# Shaping a minibinder for a restriction-modification specificity protein

The target is a bacterial type I restriction-modification DNA specificity domain-containing protein: MKKGWEKQAFEDCVEHVTYTQKIQRKNFLNNGTYPIISQEDTFINGYWNNKADLFKVTTPVIIFGDHTKILKYVDFDFVLGADGVKVLQPRNFLLPKYFFYHLQIAKLESLGYARHYRLLKELDIYYPPLPEQKRIVAILDKAFENIAIAKANTEKKLLVLDELKQSLLNQAFGGEL

The starting design is a 64-residue minibinder: NMTKKELKKALKNLIKAEDSYRSAVDELYDLGIITEKQADELLKQAEKVFSDLYNEVIKEYENQ

Here is the predicted structure of the unmutated complex.
Amino acid sequence: MKKGWEKQAFEDCVEHVTYTQKIQRKNFLNNGTYPIISQEDTFINGYWNNKADLFKVTTPVIIFGDHTKILKYVDFDFVLGADGVKVLQPRNFLLPKYFFYHLQIAKLESLGYARHYRLLKELDIYYPPLPEQKRIVAILDKAFENIAIAKANTEKKLLVLDELKQSLLNQAFGGEL
Amino acid sequence: NMTKKELKKALKNLIKAEDSYRSAVDELYDLGIITEKQADELLKQAEKVFSDLYNEVIKEYENQ
């Protein structure tokens, strides 16, 4: 174990979380005042208007999708989706963003529904003092931000190519085609 | 179709992303967070991933 680092079981790294009302997917609004966060890959999964259902975020939390294995770092107030959502509030010896990055090294095999969170709970969390956690997070944030920018540019290029393809098909097979 | 200007920007952003990633690997190694073997493996993977992306962008640029 690295000098000055500590080890704790995953379950000893999280606080108890009191859940607000969870909203069923069939009821998600396409637009609204408050974002719904659930387990799907898209970061915001729908919208809601009832403030009473708002989960208040005083320190950032991690959302784990039990069926999807997706991790989301959330630093704003949101409404909970009902399906497979686990809210992880790290204890005060872990920076939430450090915990978020550490959790991403979990090698979760695609097993049954409940098995994914069960595998996450088997982790040991290794951490340095908070100042070093902050430095590690800053290093990773910068690298991943630049990767995200590069990926966004690539995806934009793919959308333009799809538009060209559709124009050709319209010309070839439609009335304008 | 991306213009040559847009392709140059995409290449610039890819280069910046690779530089930042490699710098992060080196810093994590210097801090003792990863081993030399782990750093070498990460850098090798990064080289392949970014090289493939560079080749795709350069090919599109040259085909215009």

The site is a mostly helical surface running from the target's Glu132 to Leu177, joined by Lys2 and Trp5. It mixes nonpolar residues such as Ile139, Leu164 and Leu168 with polar ones such as Asn146, Asn153, Lys156 and Gln171. The binder brings two helices and a connecting loop.

All the structures and binding effects here are computed, and none is measured. Each mutant is built on, and compared with, the best design so far, called the parent. Changes always refer to the binder.

1. What does N13G do in the first helix? Predicted binding is stronger, and the mutant becomes the parent. The binder's Asn13 rests on the target's Ile149, whereas glycine only brushes Asn146, Ala150 and Asn153. Elsewhere, the binder's Lys9 now meets Asn153 and its Glu60 forms a salt bridge with Lys156. Removing the side chain may let the binder settle into a better position.

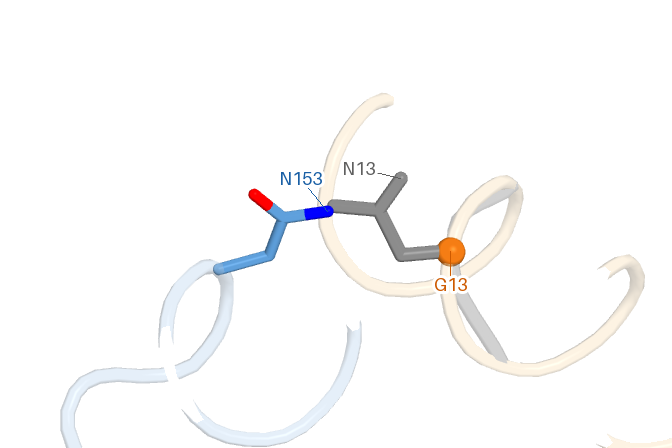
N13G near the target's Asn153, with the old binder laid onto the new pose, the old side chain gray, the new residue orange and the target blue. Each close-up shows one of several predicted models, with close polar atoms joined by dashes; the description keeps to bonds found in a majority of the models.

2. How does Y21F + E27Q + I34L fare? It comes out ahead in the prediction, and all three changes are kept. In the first helix, Phe21 gives up tyrosine's hydrogen bond to the target's Leu164 backbone but still lies against Leu164 and Leu168, a greasy patch suited to a plain ring. Gln27 touches the target's Ile139 as glutamate did, without the charge. In the loop, Leu34 keeps the target's Gln171 and adds Ala172. The binder's Val49 loses Leu164, and no single change can claim the gain.

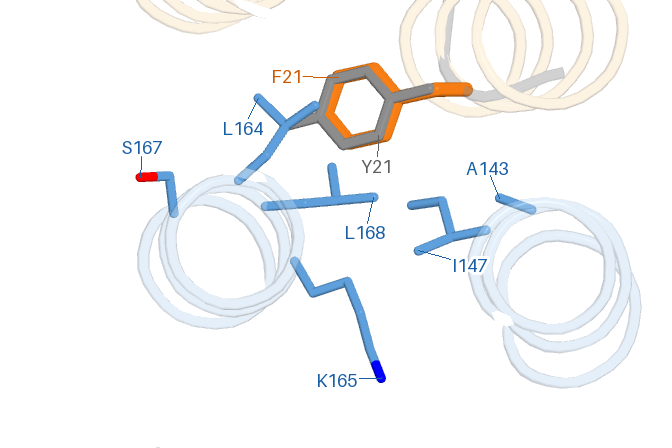
Y21F among the target's Ile147, Leu164 and Leu168.

3. What happens with Q38Y + E60W, both in the second helix? The mutant is far less likely to bind, by the model, and is dropped. Tyr38 still touches the target's Gln171 but lacks glutamine's hydrogen bond. Trp60 leans on the target's Lys156 without pairing with its charge, and the binder's Glu56 loses its salt bridge to that lysine too. Aromatic bulk seems a poor substitute for these polar links.

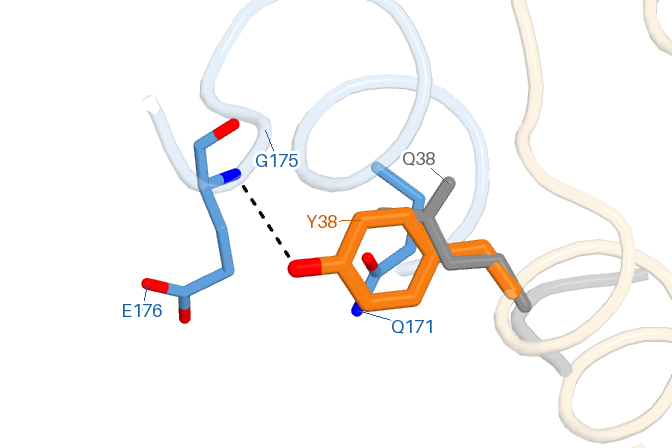
Q38Y beside the target's Gln171, Gly175 and Glu176.

4. Where does K9N + L31Y + E60D leave the design? Far behind in the prediction, so the parent stays. Asn9, shorter than lysine, hardly reaches the target's Asn153. Tyr31, late in the first helix, turns leucine's marginal contact into a hydrogen bond with the target's Arg135 and packing against Ile139. Asp60 keeps the salt bridge to Lys156. Apart from the looser fit at position 9, the contacts do little to explain the drop.

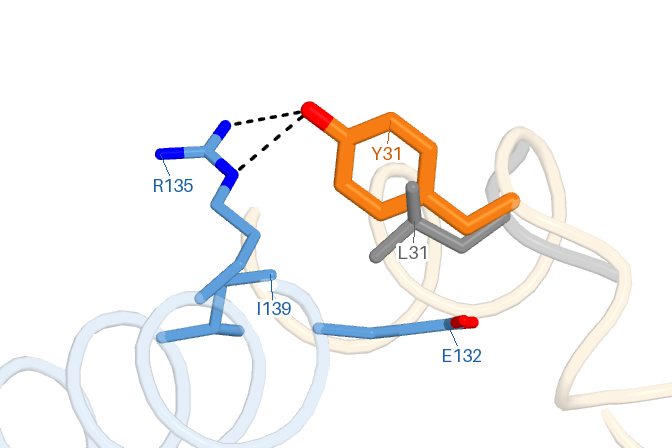
L31Y with the target's Glu132, Arg135 and Ile139.

5. What is the effect of Q27M + L42N + A46L? It is computed to be strongly unfavorable and is discarded. The model cannot place this binder reliably, leaving only the parent's contacts as clues. There, Gln27 meets the target's Ile139, while in the second helix Leu42 covers Ser167, Leu168 and Gln171, and Ala46 sits against Leu164. Asparagine may be too polar for its spot, or leucine too large to replace alanine.

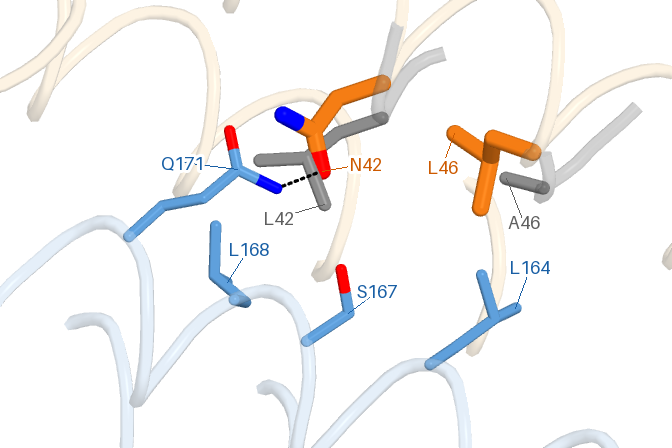
L42N + A46L near the target's Leu164, Ser167, Leu168 and Gln171.

6. How about L34R + L53V + E56N? Predicted binding is much weaker, and none of these is kept. Arg34 hydrogen-bonds to the target's backbone at Asn170, Gln171 and Gly174, but leucine's contact with Ala172 goes, as does the binder's Gln38 link to Gln171. In the second helix, the smaller Val53 trades the target's Val160 and Leu161 for Leu158, and neutral Asn56 loses the salt bridge to Lys156. The new bonds, and some fresh packing elsewhere, apparently cannot cover the losses.

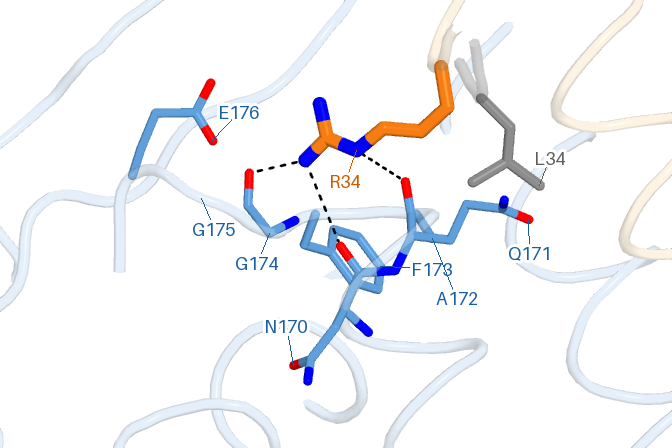
L34R beside the target's stretch from Asn170 to Glu176.

7. What comes of Q45K + E56L? The mutant falls far behind in the prediction, with no trustworthy bound structure, and is set aside. In the parent's second helix, Gln45 lies on the target's Leu164 and hydrogen-bonds to Ser167, while Glu56 pairs with Lys156. Leucine cannot form that ion pair and lysine may not reproduce the hydrogen bond, so either change could be responsible.

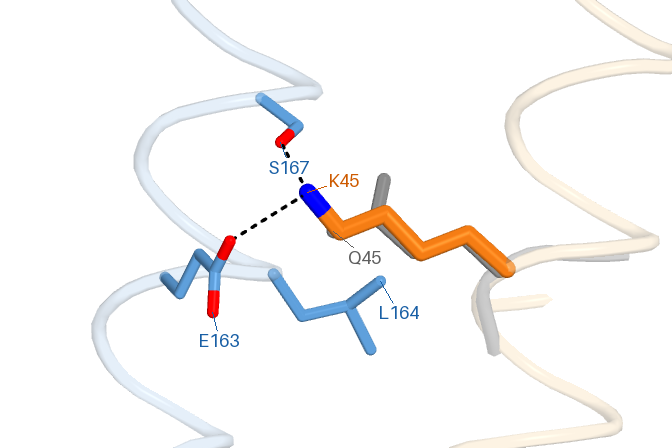
Q45K near the target's Glu163, Leu164 and Ser167.

8. What does the model make of A10I + I33V? It computes the pair to be favorable, and this is the new parent. In the first helix, Ala10 only skims the target's Asn153 and Thr154, while the larger isoleucine rests on Asn153. In the loop, Val33 keeps isoleucine's contacts with the target's Trp5, Ile136 and Ala172, and its backbone hydrogen-bonds to Lys2. Either a filled gap or a better-seated loop could explain the gain.

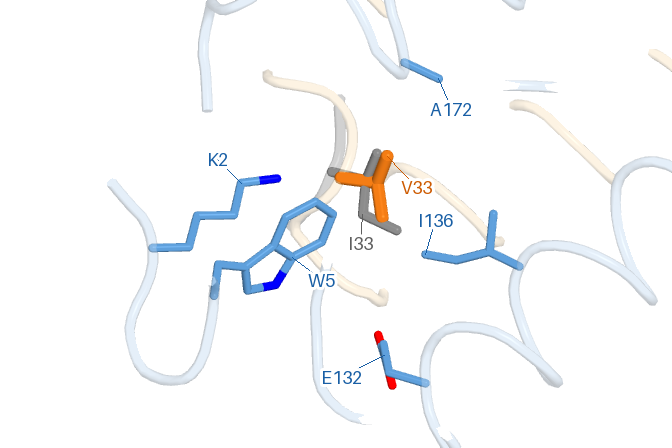
I33V among the target's Lys2, Trp5, Ile136 and Ala172.

9. How does A17G + E56D compare? Predicted binding is far weaker, and the parent stands. Ala17, midway along the first helix, nestles against the target's Asn146 and Ile147, which glycine scarcely reaches. Asp56 keeps the negative charge but, perhaps being too short, makes no lasting contact with the target's Lys156. The binder's Phe21 picks up Ile147, while its Lys9 loses Asn153.

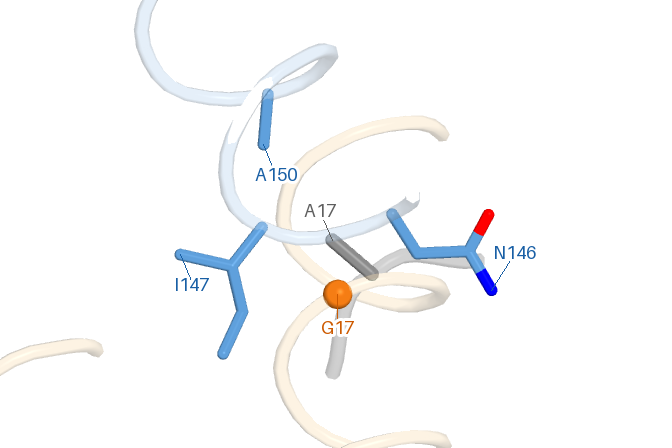
A17G opposite the target's Asn146, Ile147 and Ala150.

10. What follows from L14F + S20A in the first helix? The mutant is more likely to bind, by the model, and takes over as parent. Leu14 only grazes the target's Ala150 and Leu161, whereas the phenylalanine ring settles against Ala150 and Leu158. Ala20 stays on the target's Asn146 without serine's hydrogen bond, and the binder's Lys16 eases away from that residue. Fuller nonpolar packing and alanine's preference for helices may both contribute.

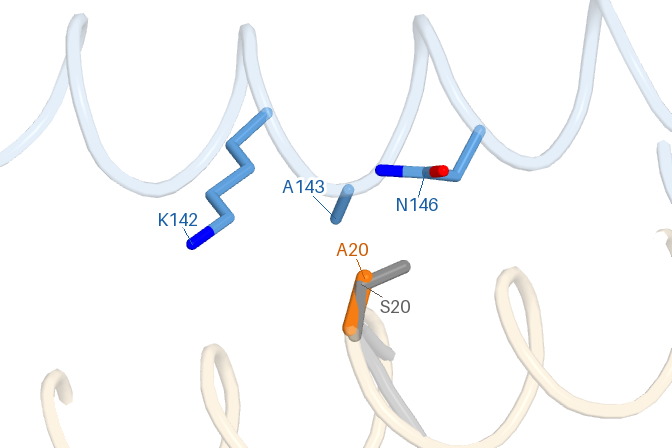
S20A beside the target's Lys142, Ala143 and Asn146.

11. What does A20R + F50I bring? A large drop in predicted binding and no dependable placement on the target, so it is rejected. In the parent, little Ala20 sits against the target's Asn146, and Phe50 in the second helix spans Leu161 and Leu164. Arginine might crowd its site or repel the target's nearby Lys142, and isoleucine might underfill the space left by the ring.

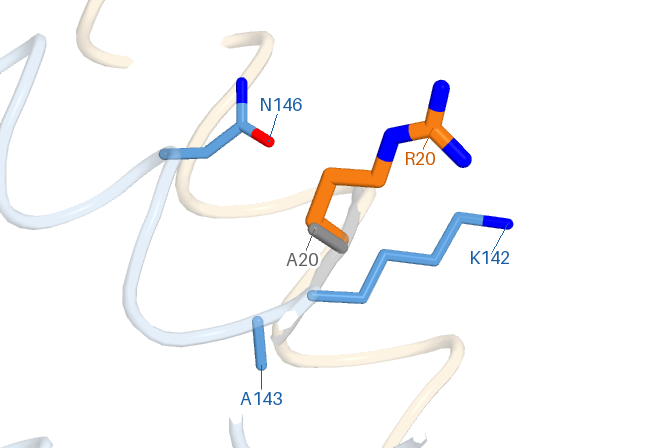
A20R near the target's Lys142, Ala143 and Asn146.

12. What does E60D do on its own? Predicted binding is about the same, and the parent is retained. Aspartate holds the salt bridge to the target's Lys156, although the binder's Ile10 slips off Thr154. Either acid seems to serve here, which suggests that the fourth mutant's drop owes more to K9N, L31Y or the combination.

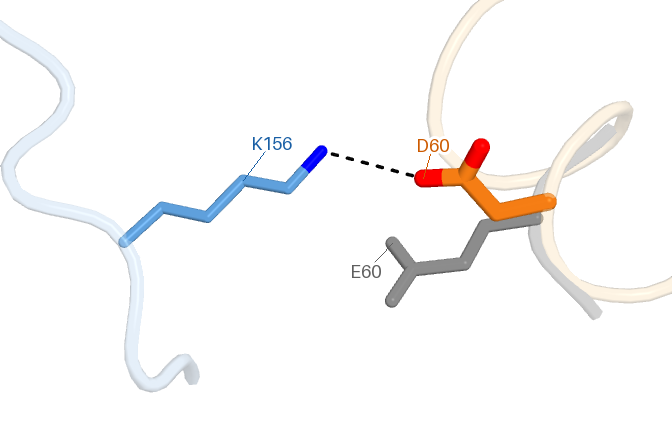
E60D with the target's Lys156.

13. And K16G, in the first helix? It comes out roughly level in the prediction and is not adopted. Both lysine and glycine make only glancing contact with the target's Asn146, and the binder's Ile10 again loses Thr154. This side chain appears to add little to the interface.

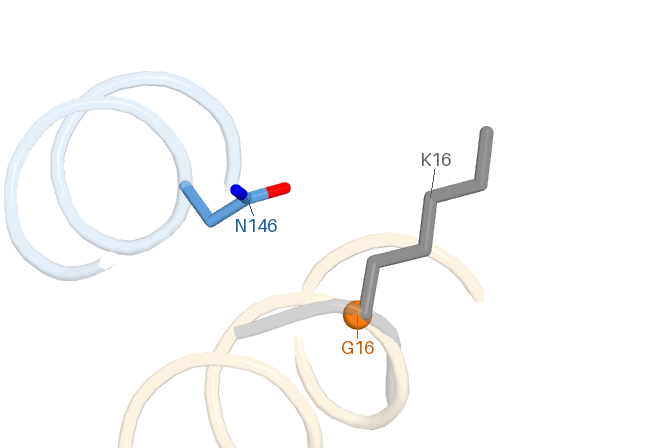
K16G near the target's Asn146.

14. How does I10D + Q27I turn out? It is computed to be highly unfavorable and goes no further. Ile10 covers the target's Asn153 and Thr154, but aspartate keeps only Thr154, and the binder's Lys9 loses a backbone hydrogen bond with Asn153. Ile27 touches the target's Ile139 just as glutamine does. The visible losses cluster around position 10, where a charge may be unwelcome, though neither change is tested alone.

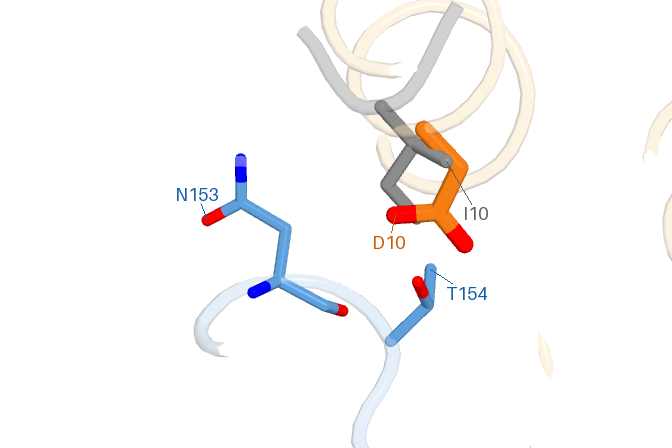
I10D beside the target's Asn153 and Thr154.

15. What about K9E + E60Q? Predicted binding is weaker, so the parent remains. Glu9 loses the backbone hydrogen bond and most of the contact that lysine has with the target's Asn153. Gln60, similar to glutamate in shape but neutral, gives up the salt bridge and only skims the target's Lys156. The binder's Val33 gains contact with Trp5, which seems too little to compensate.

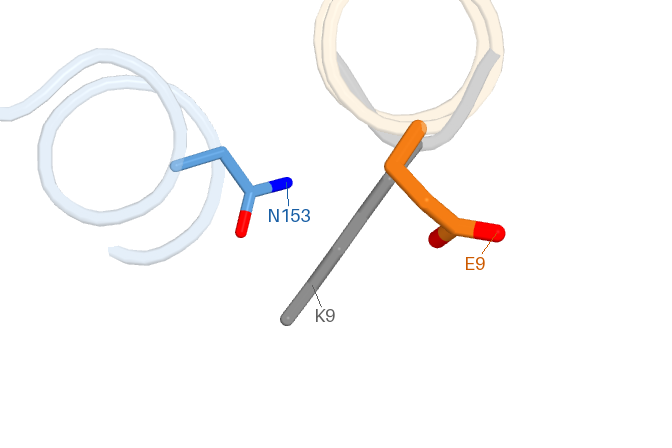
K9E near the target's Asn153.

16. What is the result of A17S + A20F? This mutant is much less likely to bind, by the model, and is not kept. Ser17 only brushes the target's Asn146 and Ile147, where alanine fits closely. Phe20 keeps the target's Asn146 and adds Lys142, yet the binder's Lys9 loses its backbone hydrogen bond with Asn153. The ring may prop the helix away, or serine's hydroxyl may suit Ile147 poorly.

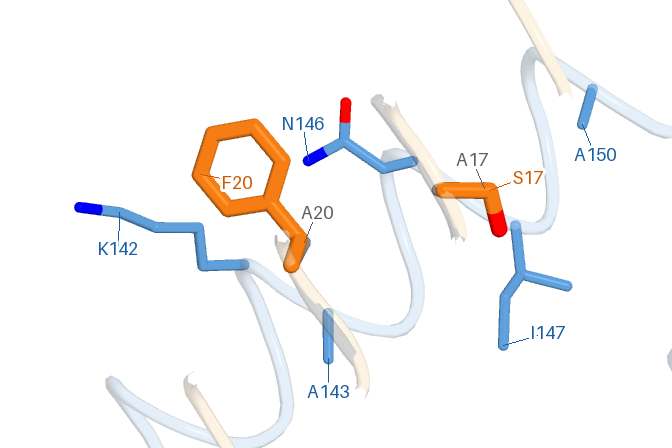
A17S + A20F along the target's Lys142, Asn146, Ile147 and Ala150.

17. How does F14Q + E60R do? It trails far behind in the prediction, leaving the parent in place. Polar Gln14 loses the ring's contact with the target's Leu158 and hardly meets Ala150. Arg60 puts a positive charge next to the target's Lys156, presumably swapping attraction for repulsion. The binder's Lys9 also loses its hydrogen bond with Asn153, and its Ile10 leaves Thr154.

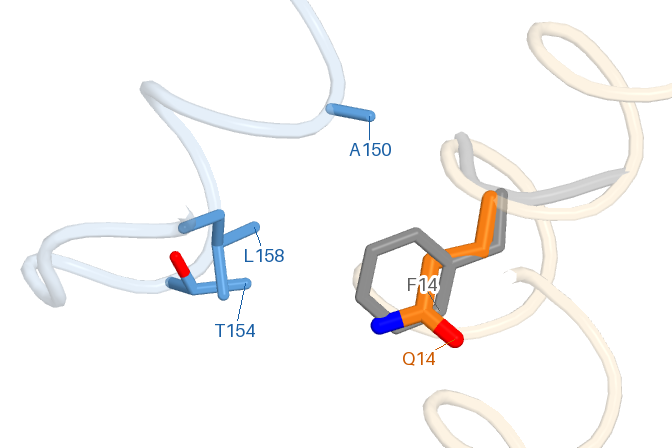
F14Q among the target's Ala150, Thr154 and Leu158.

The best design overall is the tenth mutant, which carries A10I + N13G + L14F + S20A + Y21F + E27Q + I33V + I34L. It comes out far ahead of the start in the prediction, with a confidently modelled interface.

Its sequence is: NMTKKELKKILKGFIKAEDAFRSAVDQLYDLGVLTEKQADELLKQAEKVFSDLYNEVIKEYENQ

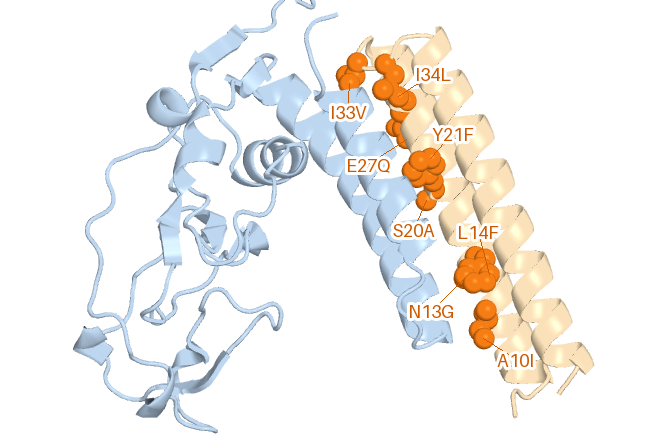
The final complex, with the target pale blue, the binder pale orange and the side chains that differ from the start shown as orange spheres.

So what does this target want? Most changes are tested in groups, so the pattern is firmer than any single assignment. The predictions favor a broad nonpolar face. The binder's Phe21, Leu42, Ala46, Val49, Phe50 and Leu53 cover the target's Val160, Leu161, Leu164 and Leu168, while its Leu28, Val33 and Leu34 meet Ile136, Ile139 and Ala172. Along the first helix, they favor large nonpolar side chains at 10 and 14, glycine at 13, and alanines at 17 and 20, facing the target's Asn146.

Polar links complete the favored interface: the binder's Lys9 with the target's Asn153, Gln38 with Gln171, Gln45 with Ser167, and either acid at 60 with Lys156. Glutamate is also worth keeping at 56, since every mutant that replaces it falls behind, while position 16 appears tolerant.

The predictions argue against bulk at 20 or 46, glycine or serine at 17, polar side chains at 10, 14 or 42, smaller ones at 50 or 53, and a neutral or positive residue at 60. They also caution against chasing hydrogen bonds: mutants that add them at 31 and 34 fall behind, while those that give them up at 20 and 21 come out ahead.